# Shaping a minibinder against a DsrE family protein

The target is a DsrE family protein from Anaerobiospirillum, or possibly one domain of it.

Target sequence: MKESFIINCPATLTHGHQSLIDMIASVEDKRTICALIFMGAAAPIAAANTSMLSNCFGPQSAMTSDDMEKIHKLTKLYQKLALDHGAKLLVCGKAARSRGLTEQSMLAEGFEFSGYMEILALLNRKDEKVITW

Starting binder: SLEAEADRLLKKGKDLQDEYAANGGKMTPSLAARVAKADNQQEVVVIKFIEAGFADQKQILHP

This is the structural model for those sequences.
Amino acid sequence: MKESFIINCPATLTHGHQSLIDMIASVEDKRTICALIFMGAAAPIAAANTSMLSNCFGPQSAMTSDDMEKIHKLTKLYQKLALDHGAKLLVCGKAARSRGLTEQSMLAEGFEFSGYMEILALLNRKDEKVITW
Amino acid sequence: SLEAEADRLLKKGKDLQDEYAANGGKMTPSLAARVAKADNQQEVVVIKFIEAGFADQKQILHP
Repeated sequence: MKESFIINCPATLTHGHQSLIDMIASVEDKRTICALIFMGAAAPIAAANTSMLSNCFGPQSAMTSDDMEKIHKLTKLYQKLALDHGAKLLVCGKAARSRGLTEQSMLAEGFEFSGYMEILALLNRKDEKVITW
Repeated sequence: SLEAEADRLLKKGKDLQDEYAANGGKMTPSLAARVAKADNQQEVVVIKFIEAGFADQKQILHP
């Protein structure tokens, strides 16, 4: 059974993402993970670097450069996780664009924009499970 | 059912993609409006799937 993850956990809730990463890393059959789909407030995880990440939160954010680096470490961990499992890294285009991530060059390597038709197709597949985080 | 609605919207989306291709890749105002409407409908159903998934997770955590 292949599984995909809808990741709604806000990028700022770094412990929530670390818990998910640890759970996925414990999966014995690495080909059971199909996709990691970053939606809503999770979209900043897909940012290419800390500058793009910072722009996702806007000028009124009280977040520090240390906060940005903690979040961007999660980006790198997800990239490794996806490579190890042969999983797709998808970010919801609407969520990303609304946060200033409007071009592929603004996304970290391996992340691709996805639309609601692709996401809906994944959610509606009968031979796969979708886990929400 | 949510699954039946998803099937319907996926077909509608495919038909719009086929129309776009048949139209030489031109986004007329009429086609653009129908694409936007389909996109919004797909978003609503995606959110319902996500909400159903969270409900299932809460039930598992509170046996």

The target's site centres on a largely hydrophobic helical face, Y116 to N124, and a strand, K129 to W133, with K94 to one side. The 63-residue binder meets it with two helices and a tail loop. All structures and binding effects described here are computed, not measured.

Each candidate is made from and compared with the template, the best design so far. Mutations are always in the binder, and target residues are marked as such.

## Where the helices meet the target

Problem: L10, in the first helix, rests on target M117, L120 and A121, while F54, in the tail, meets target T132 and W133. Is L10F+F54V an improvement or a regression?

Solution: A large predicted regression, with no reliable bound pose. Phenylalanine may crowd the target helix, or valine may cover too little of the strand.

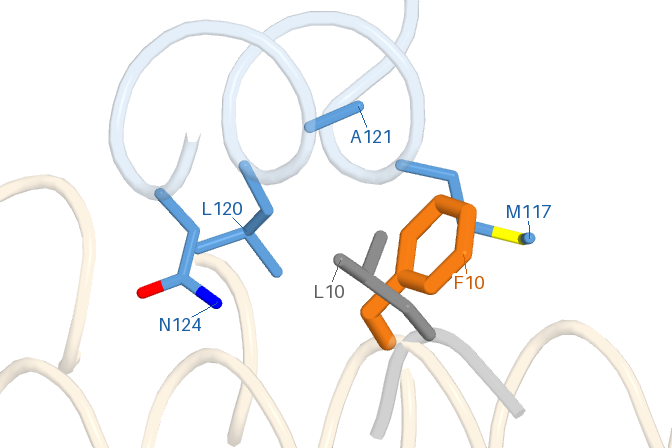
L10F beside target M117, L120, A121 and N124, with the old side chain gray, the new one orange and the target's residues blue. Here and below, any dashes link polar atoms that lie close in one sampled model; the text goes by what most predictions agree on, which may be fewer bonds.

Problem: E43, in the second helix, forms a salt bridge with target K94 and a hydrogen bond with target Y116; F54 lies on the strand. How does E43R+F54L affect the bound state?

Solution: Its predicted stability is about the same, and the template stays. R43 only leans on target Y116, and L54 grazes target T132, so the salt bridge appears dispensable here.

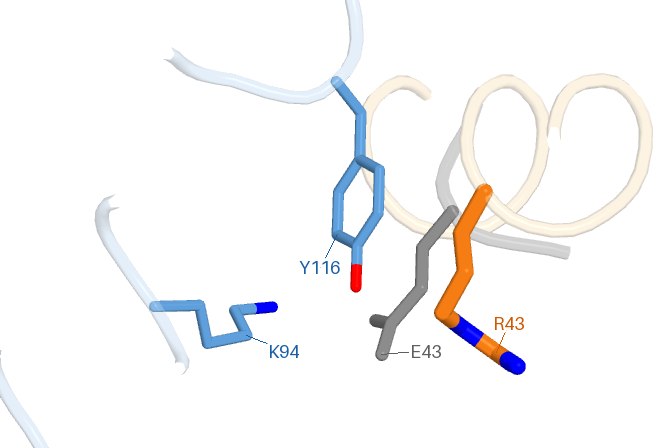
E43R with target K94 and Y116.

Problem: D7, in the first helix, hydrogen-bonds to target N124, and D39, in the second, brushes target Y116. Briefly, what does D7E+D39Y do to binding?

Solution: It impairs predicted binding and leaves the pose uncertain. The longer glutamate may misplace the hydrogen bond, or tyrosine may lack room.

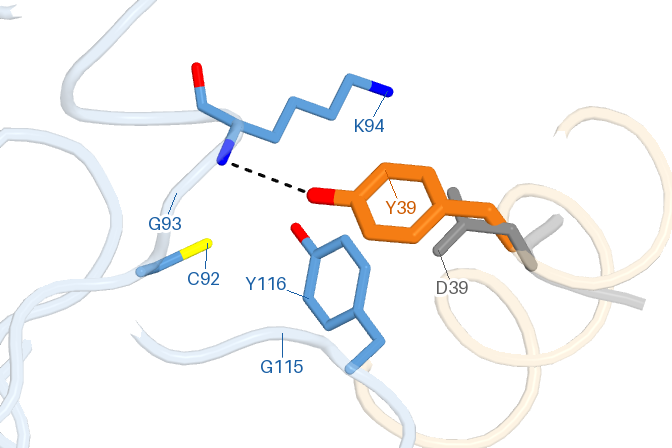
D39Y near target K94, G115 and Y116.

Problem: E43 pairs with target K94, while I50, in the same helix, contacts target I6 and M39. Does E43F+I50S push affinity up or down?

Solution: Far down in the prediction, and no dependable pose emerges. Small, polar serine probably sacrifices hydrophobic contact, though F43 may contribute.

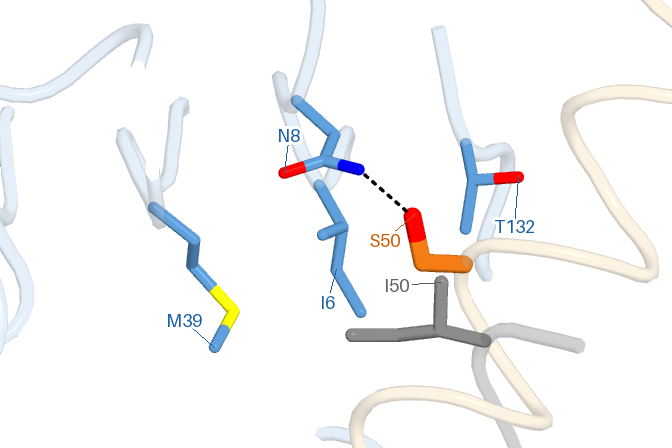
I50S among target I6, N8, M39 and T132.

Problem: E3, early in the first helix, hardly reaches target N124, whereas L10 covers target M117, L120 and A121. Does E3K+L10A improve on the template?

Solution: No, it is predicted to be far worse and cannot be placed with confidence. Alanine is plausibly too short to cover leucine's patch, although the charge reversal is not tested alone.

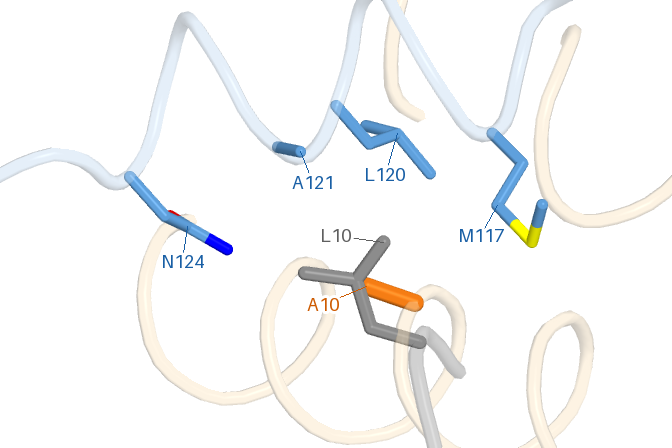
L10A facing target M117, L120, A121 and N124.

Problem: E3 and D39 only skim target N124 and Y116, respectively. What is the impact of E3I+D39Q on the bound state?

Solution: It is predicted to be destabilised, with no convincing pose. Such faint original contacts do not explain the loss.

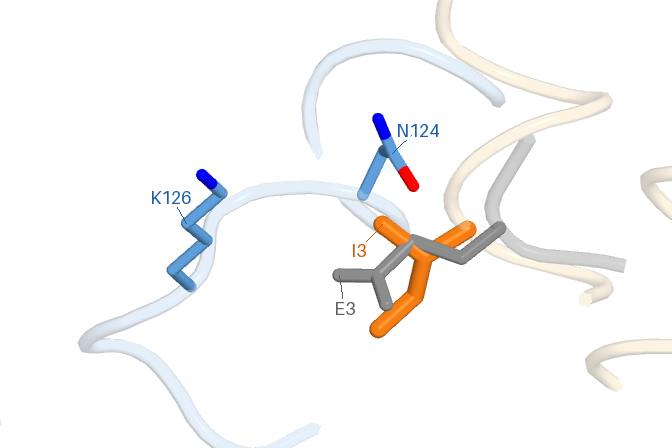
E3I near target N124 and K126.

## The second helix and the tail

Problem: V45, in the second helix, touches target L120, and I60, in the tail, has no steady partner. In short, how does V45L+I60P affect binding?

Solution: It improves predicted binding and becomes the template. L45 stays on target L120, while P60 nestles against target C9, L13, G16 and W133. The pose shifts: I50 trades target I6 and M39 for target L123, and D56 gains a backbone hydrogen bond with target V130. Leucine's reach and proline's rigidity may both help.

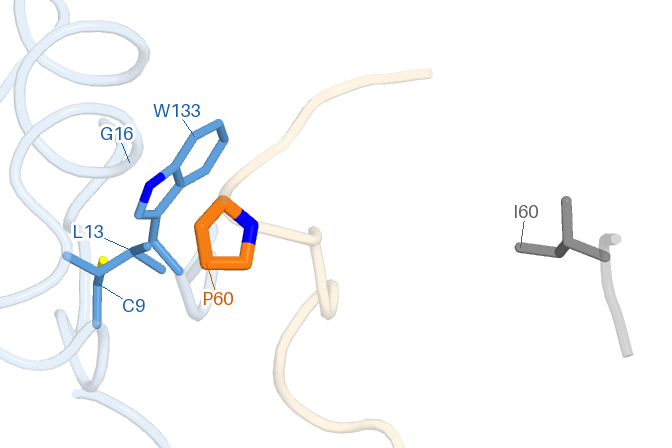
I60P with target C9, L13, G16 and W133, the old binder laid onto the new pose.

Problem: F49, in the second helix, lies across target L120, L123 and N124. Does F49M raise or lower affinity?

Solution: It raises predicted affinity and is carried forward. M49 keeps target L123 and N124 but leaves target L120. This mutation acts alone, suggesting that a flexible hydrophobic chain fits here better than a rigid ring.

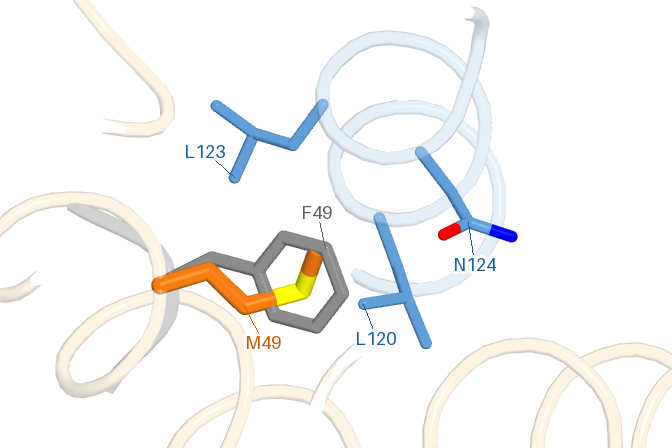
F49M against target L120, L123 and N124.

Problem: V46, in the second helix, sits among target Y116, I119, L120 and L123, and the tail's D56 forms a salt bridge with target K129. Is V46F+D56A a step forward or back?

Solution: A large predicted step back. F46 reaches target I6 and M39, but A6, L10 and position 46 itself lose target L120. A56 keeps its backbone bonds without the salt bridge. The ring may wedge the helices away from the target.

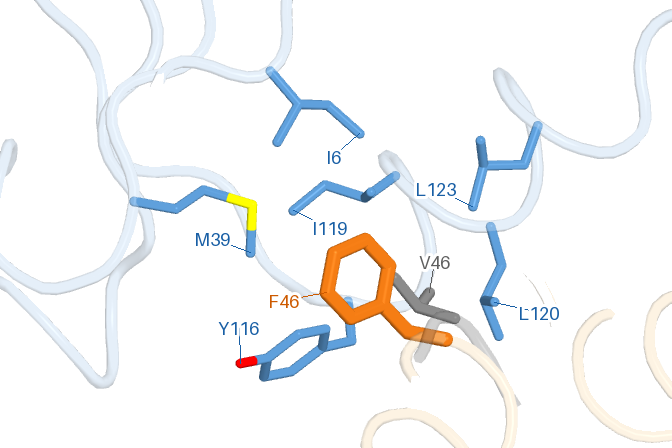
V46F amid target I6, M39, Y116, I119, L120 and L123.

## Along the target's helix and strand

Problem: L10 contacts target M117, L120 and A121, while the tail's Q59 grazes target W133. How does the bound state respond to L10H+Q59F?

Solution: The modelled complex is destabilised. H10 retains only target M117, and F59 finds no lasting contact. Polar histidine probably suits this hydrophobic patch poorly.

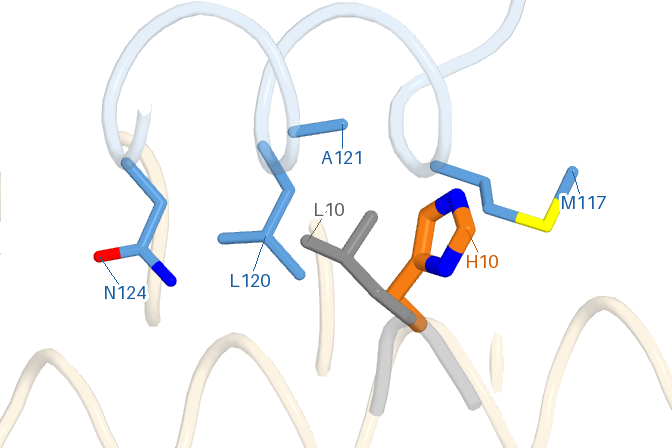
L10H beside target M117, L120, A121 and N124.

Problem: A6, in the first helix, tucks against target L120 and N124, and D39 brushes target Y116. Briefly, what of A6W+D39V and binding?

Solution: Predicted binding is severely impaired, with no trustworthy pose. Tryptophan likely overfills alanine's space, though every candidate that changes D39 also fares worse.

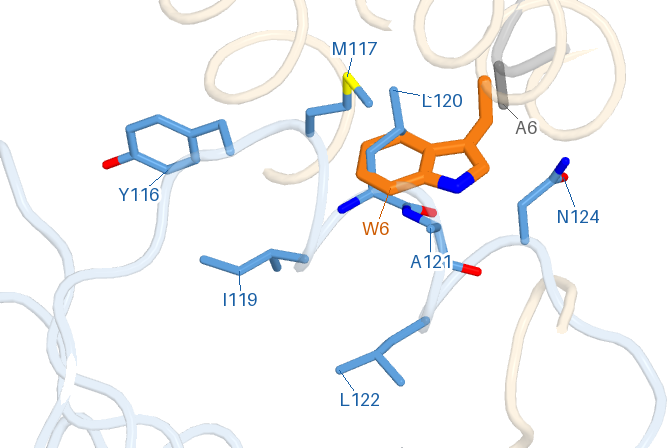
A6W near target M117, L120, A121 and N124, the variant laid onto the earlier design's pose.

Problem: E43 engages target K94 and Y116, while the tail's K58 lies along target I131 and W133, its backbone bonded to target T132. Which way does E43F+K58S move affinity?

Solution: Sharply down, by prediction. F43 touches only target Y116, and S58 keeps the backbone bond but loses target I131. Since E43R+F54L tolerates losing the salt bridge, the likelier causes are the ring's bulk or the absence of lysine's long aliphatic stem.

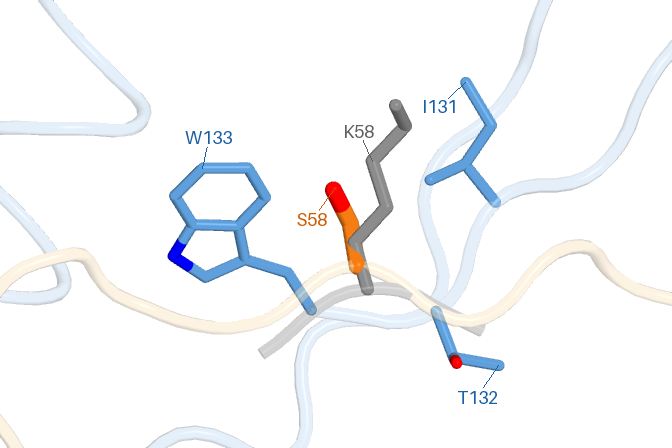
K58S with target I131, T132 and W133.

Problem: I50 rests on target L123 and T132, and the tail's Q57 also meets target T132. Is I50H+Q57E an improvement or a regression?

Solution: A large computed regression. H50 loses target L123, and E57 scarcely reaches target T132. As with serine, a polar residue at position 50 looks unfavorable, though neither is tested alone.

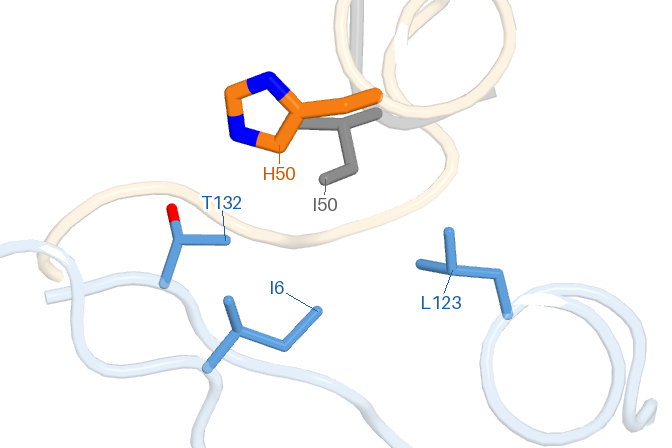
I50H beside target I6, L123 and T132.

Problem: E3 skims target N124 and K126. Q42, in the second helix, contacts target Y116, M117 and L120 and hydrogen-bonds to the backbone of target M117. What does E3S+Q42A do to the bound state?

Solution: It is predicted to be stabilised, and this candidate becomes the template. S3 hydrogen-bonds to target N124, A42 keeps target Y116 and M117, and L9 gains target M117 and L120. Smaller side chains may let the first helix settle in, outweighing glutamine's lost bond.

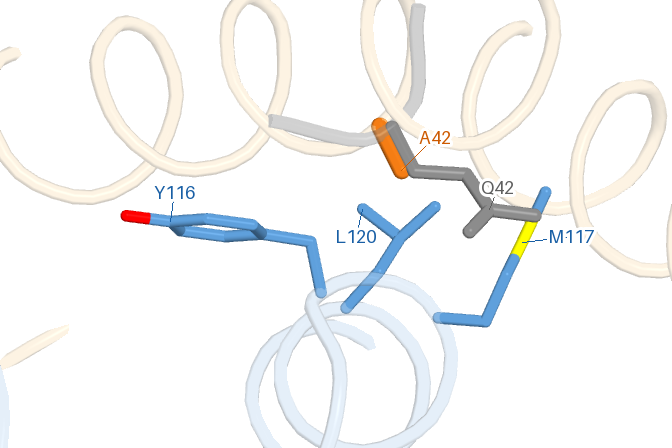
Q42A facing target Y116, M117 and L120.

## The tail and its neighboring helices

Problem: L9, in the first helix, covers target M117 and L120, and D56 pairs with target K129. In brief, how does L9I+D56I affect binding?

Solution: There is no clear predicted effect, so the template stays. I9 keeps both partners. I56 loses the salt bridge but still lies against target K129 and bonds to the backbone of target V130 and T132, which suggests the charge is optional.

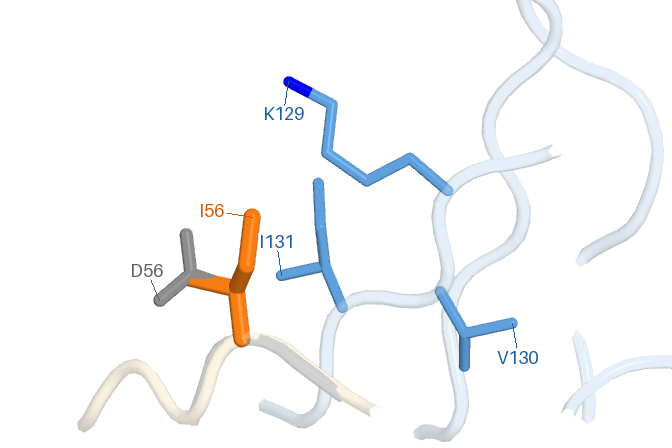
D56I along target K129, V130 and I131.

Problem: L45 touches target L120, and D56 meets target K129. Does L45V+D56L push affinity up or down?

Solution: Down, in the prediction. V45 still reaches target L120, while L56 keeps its backbone bonds but leaves target K129. Either that loss or valine's shorter reach could be responsible.

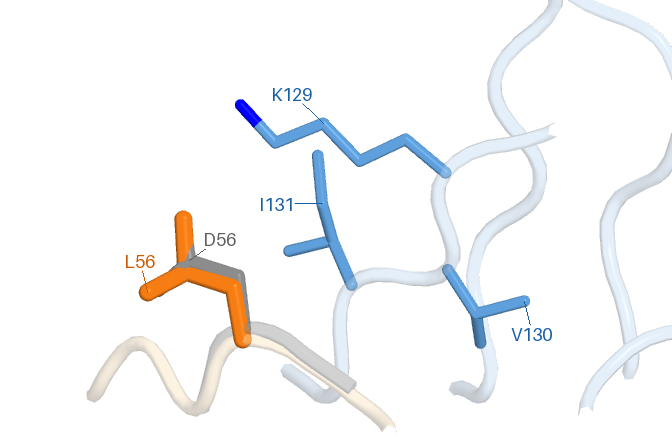
D56L with target K129, V130 and I131.

Problem: A42 sits against target Y116 and M117, and F54 now rests on target L123. Is A42E+F54R better or worse than the template?

Solution: It is predicted to be far worse. The pose shifts, E42 restores glutamine's former contacts, L9 loses target M117, and R54 merely grazes target T132. Placing charges against hydrophobic surfaces is probably costly.

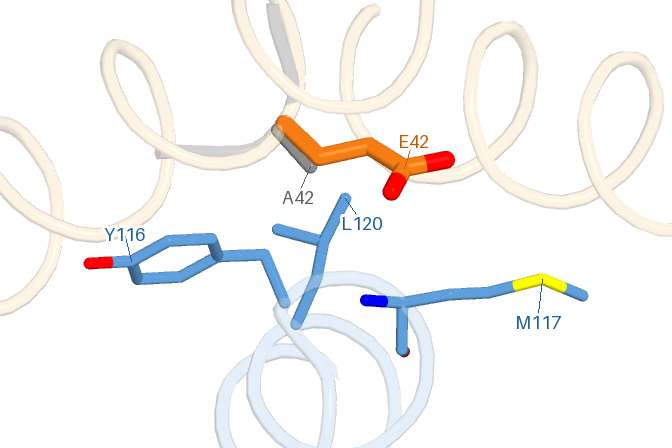
A42E against target Y116, M117 and L120.

Problem: E43 meets target K94 and Y116, and K58 contacts target I131 and W133 while bonding to the backbone of target T132. How does E43K+K58P affect the bound state?

Solution: The modelled complex is destabilised. K43 loses target K94. P58 keeps its side-chain contacts but not the backbone bond, and P60 slips from target C9 and L13. Proline has no amide hydrogen to donate and may loosen the tail, though K43 could share the blame.

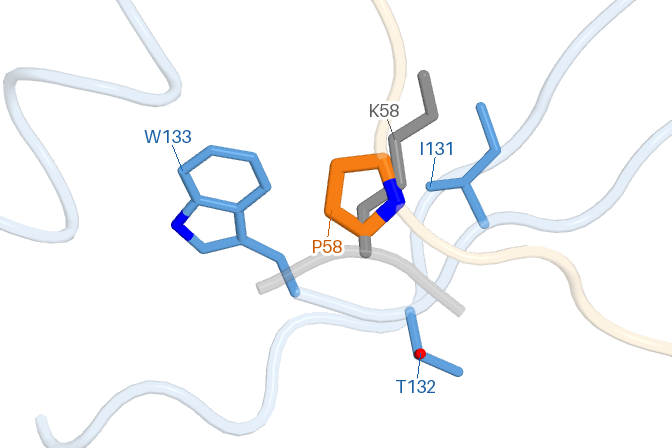
K58P with target I131, T132 and W133, the old binder laid onto the new pose.

## The whole interface

The best design carries E3S+Q42A+V45L+F49M+I60P. It has a confidently modelled interface and is predicted to bind far better than the start.

Final sequence: SLSAEADRLLKKGKDLQDEYAANGGKMTPSLAARVAKADNQAEVLVIKMIEAGFADQKQPLHP

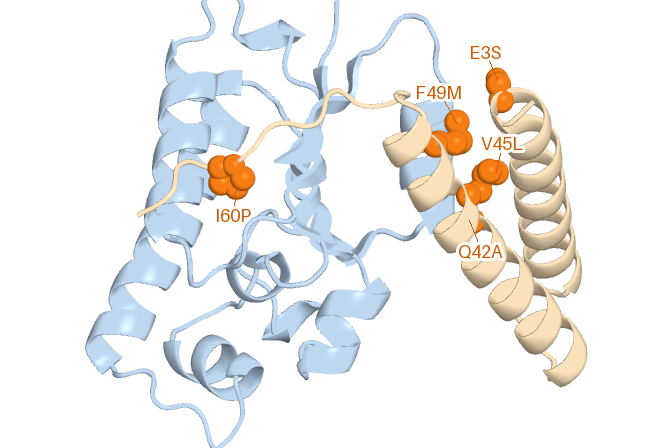
The final complex, with the target pale blue, the binder pale orange and side chains that differ from the start as orange spheres.

The predictions favor a binder that covers target M117, L120 and L123 with moderately sized hydrophobic side chains: leucine at 10 and 45, leucine or isoleucine at 9, valine at 46, methionine at 49 and isoleucine at 50. Alanine suits 6 and 42, while S3 and D7 offer hydrogen bonds to target N124. Only the preference at 49 rests on a lone mutation; the others are inferred from pairs.

In the tail, they favor backbone pairing from 56 and 58 to target V130 and T132, a long side chain at 58, and proline at 60 against target W133. The salt bridges from 43 and 56 seem less important. The changes they suggest avoiding are large rings at 6, 10, 43 and 46, alanine at 10, polar residues at 50, charges placed together at 42 and 54, and proline at 58.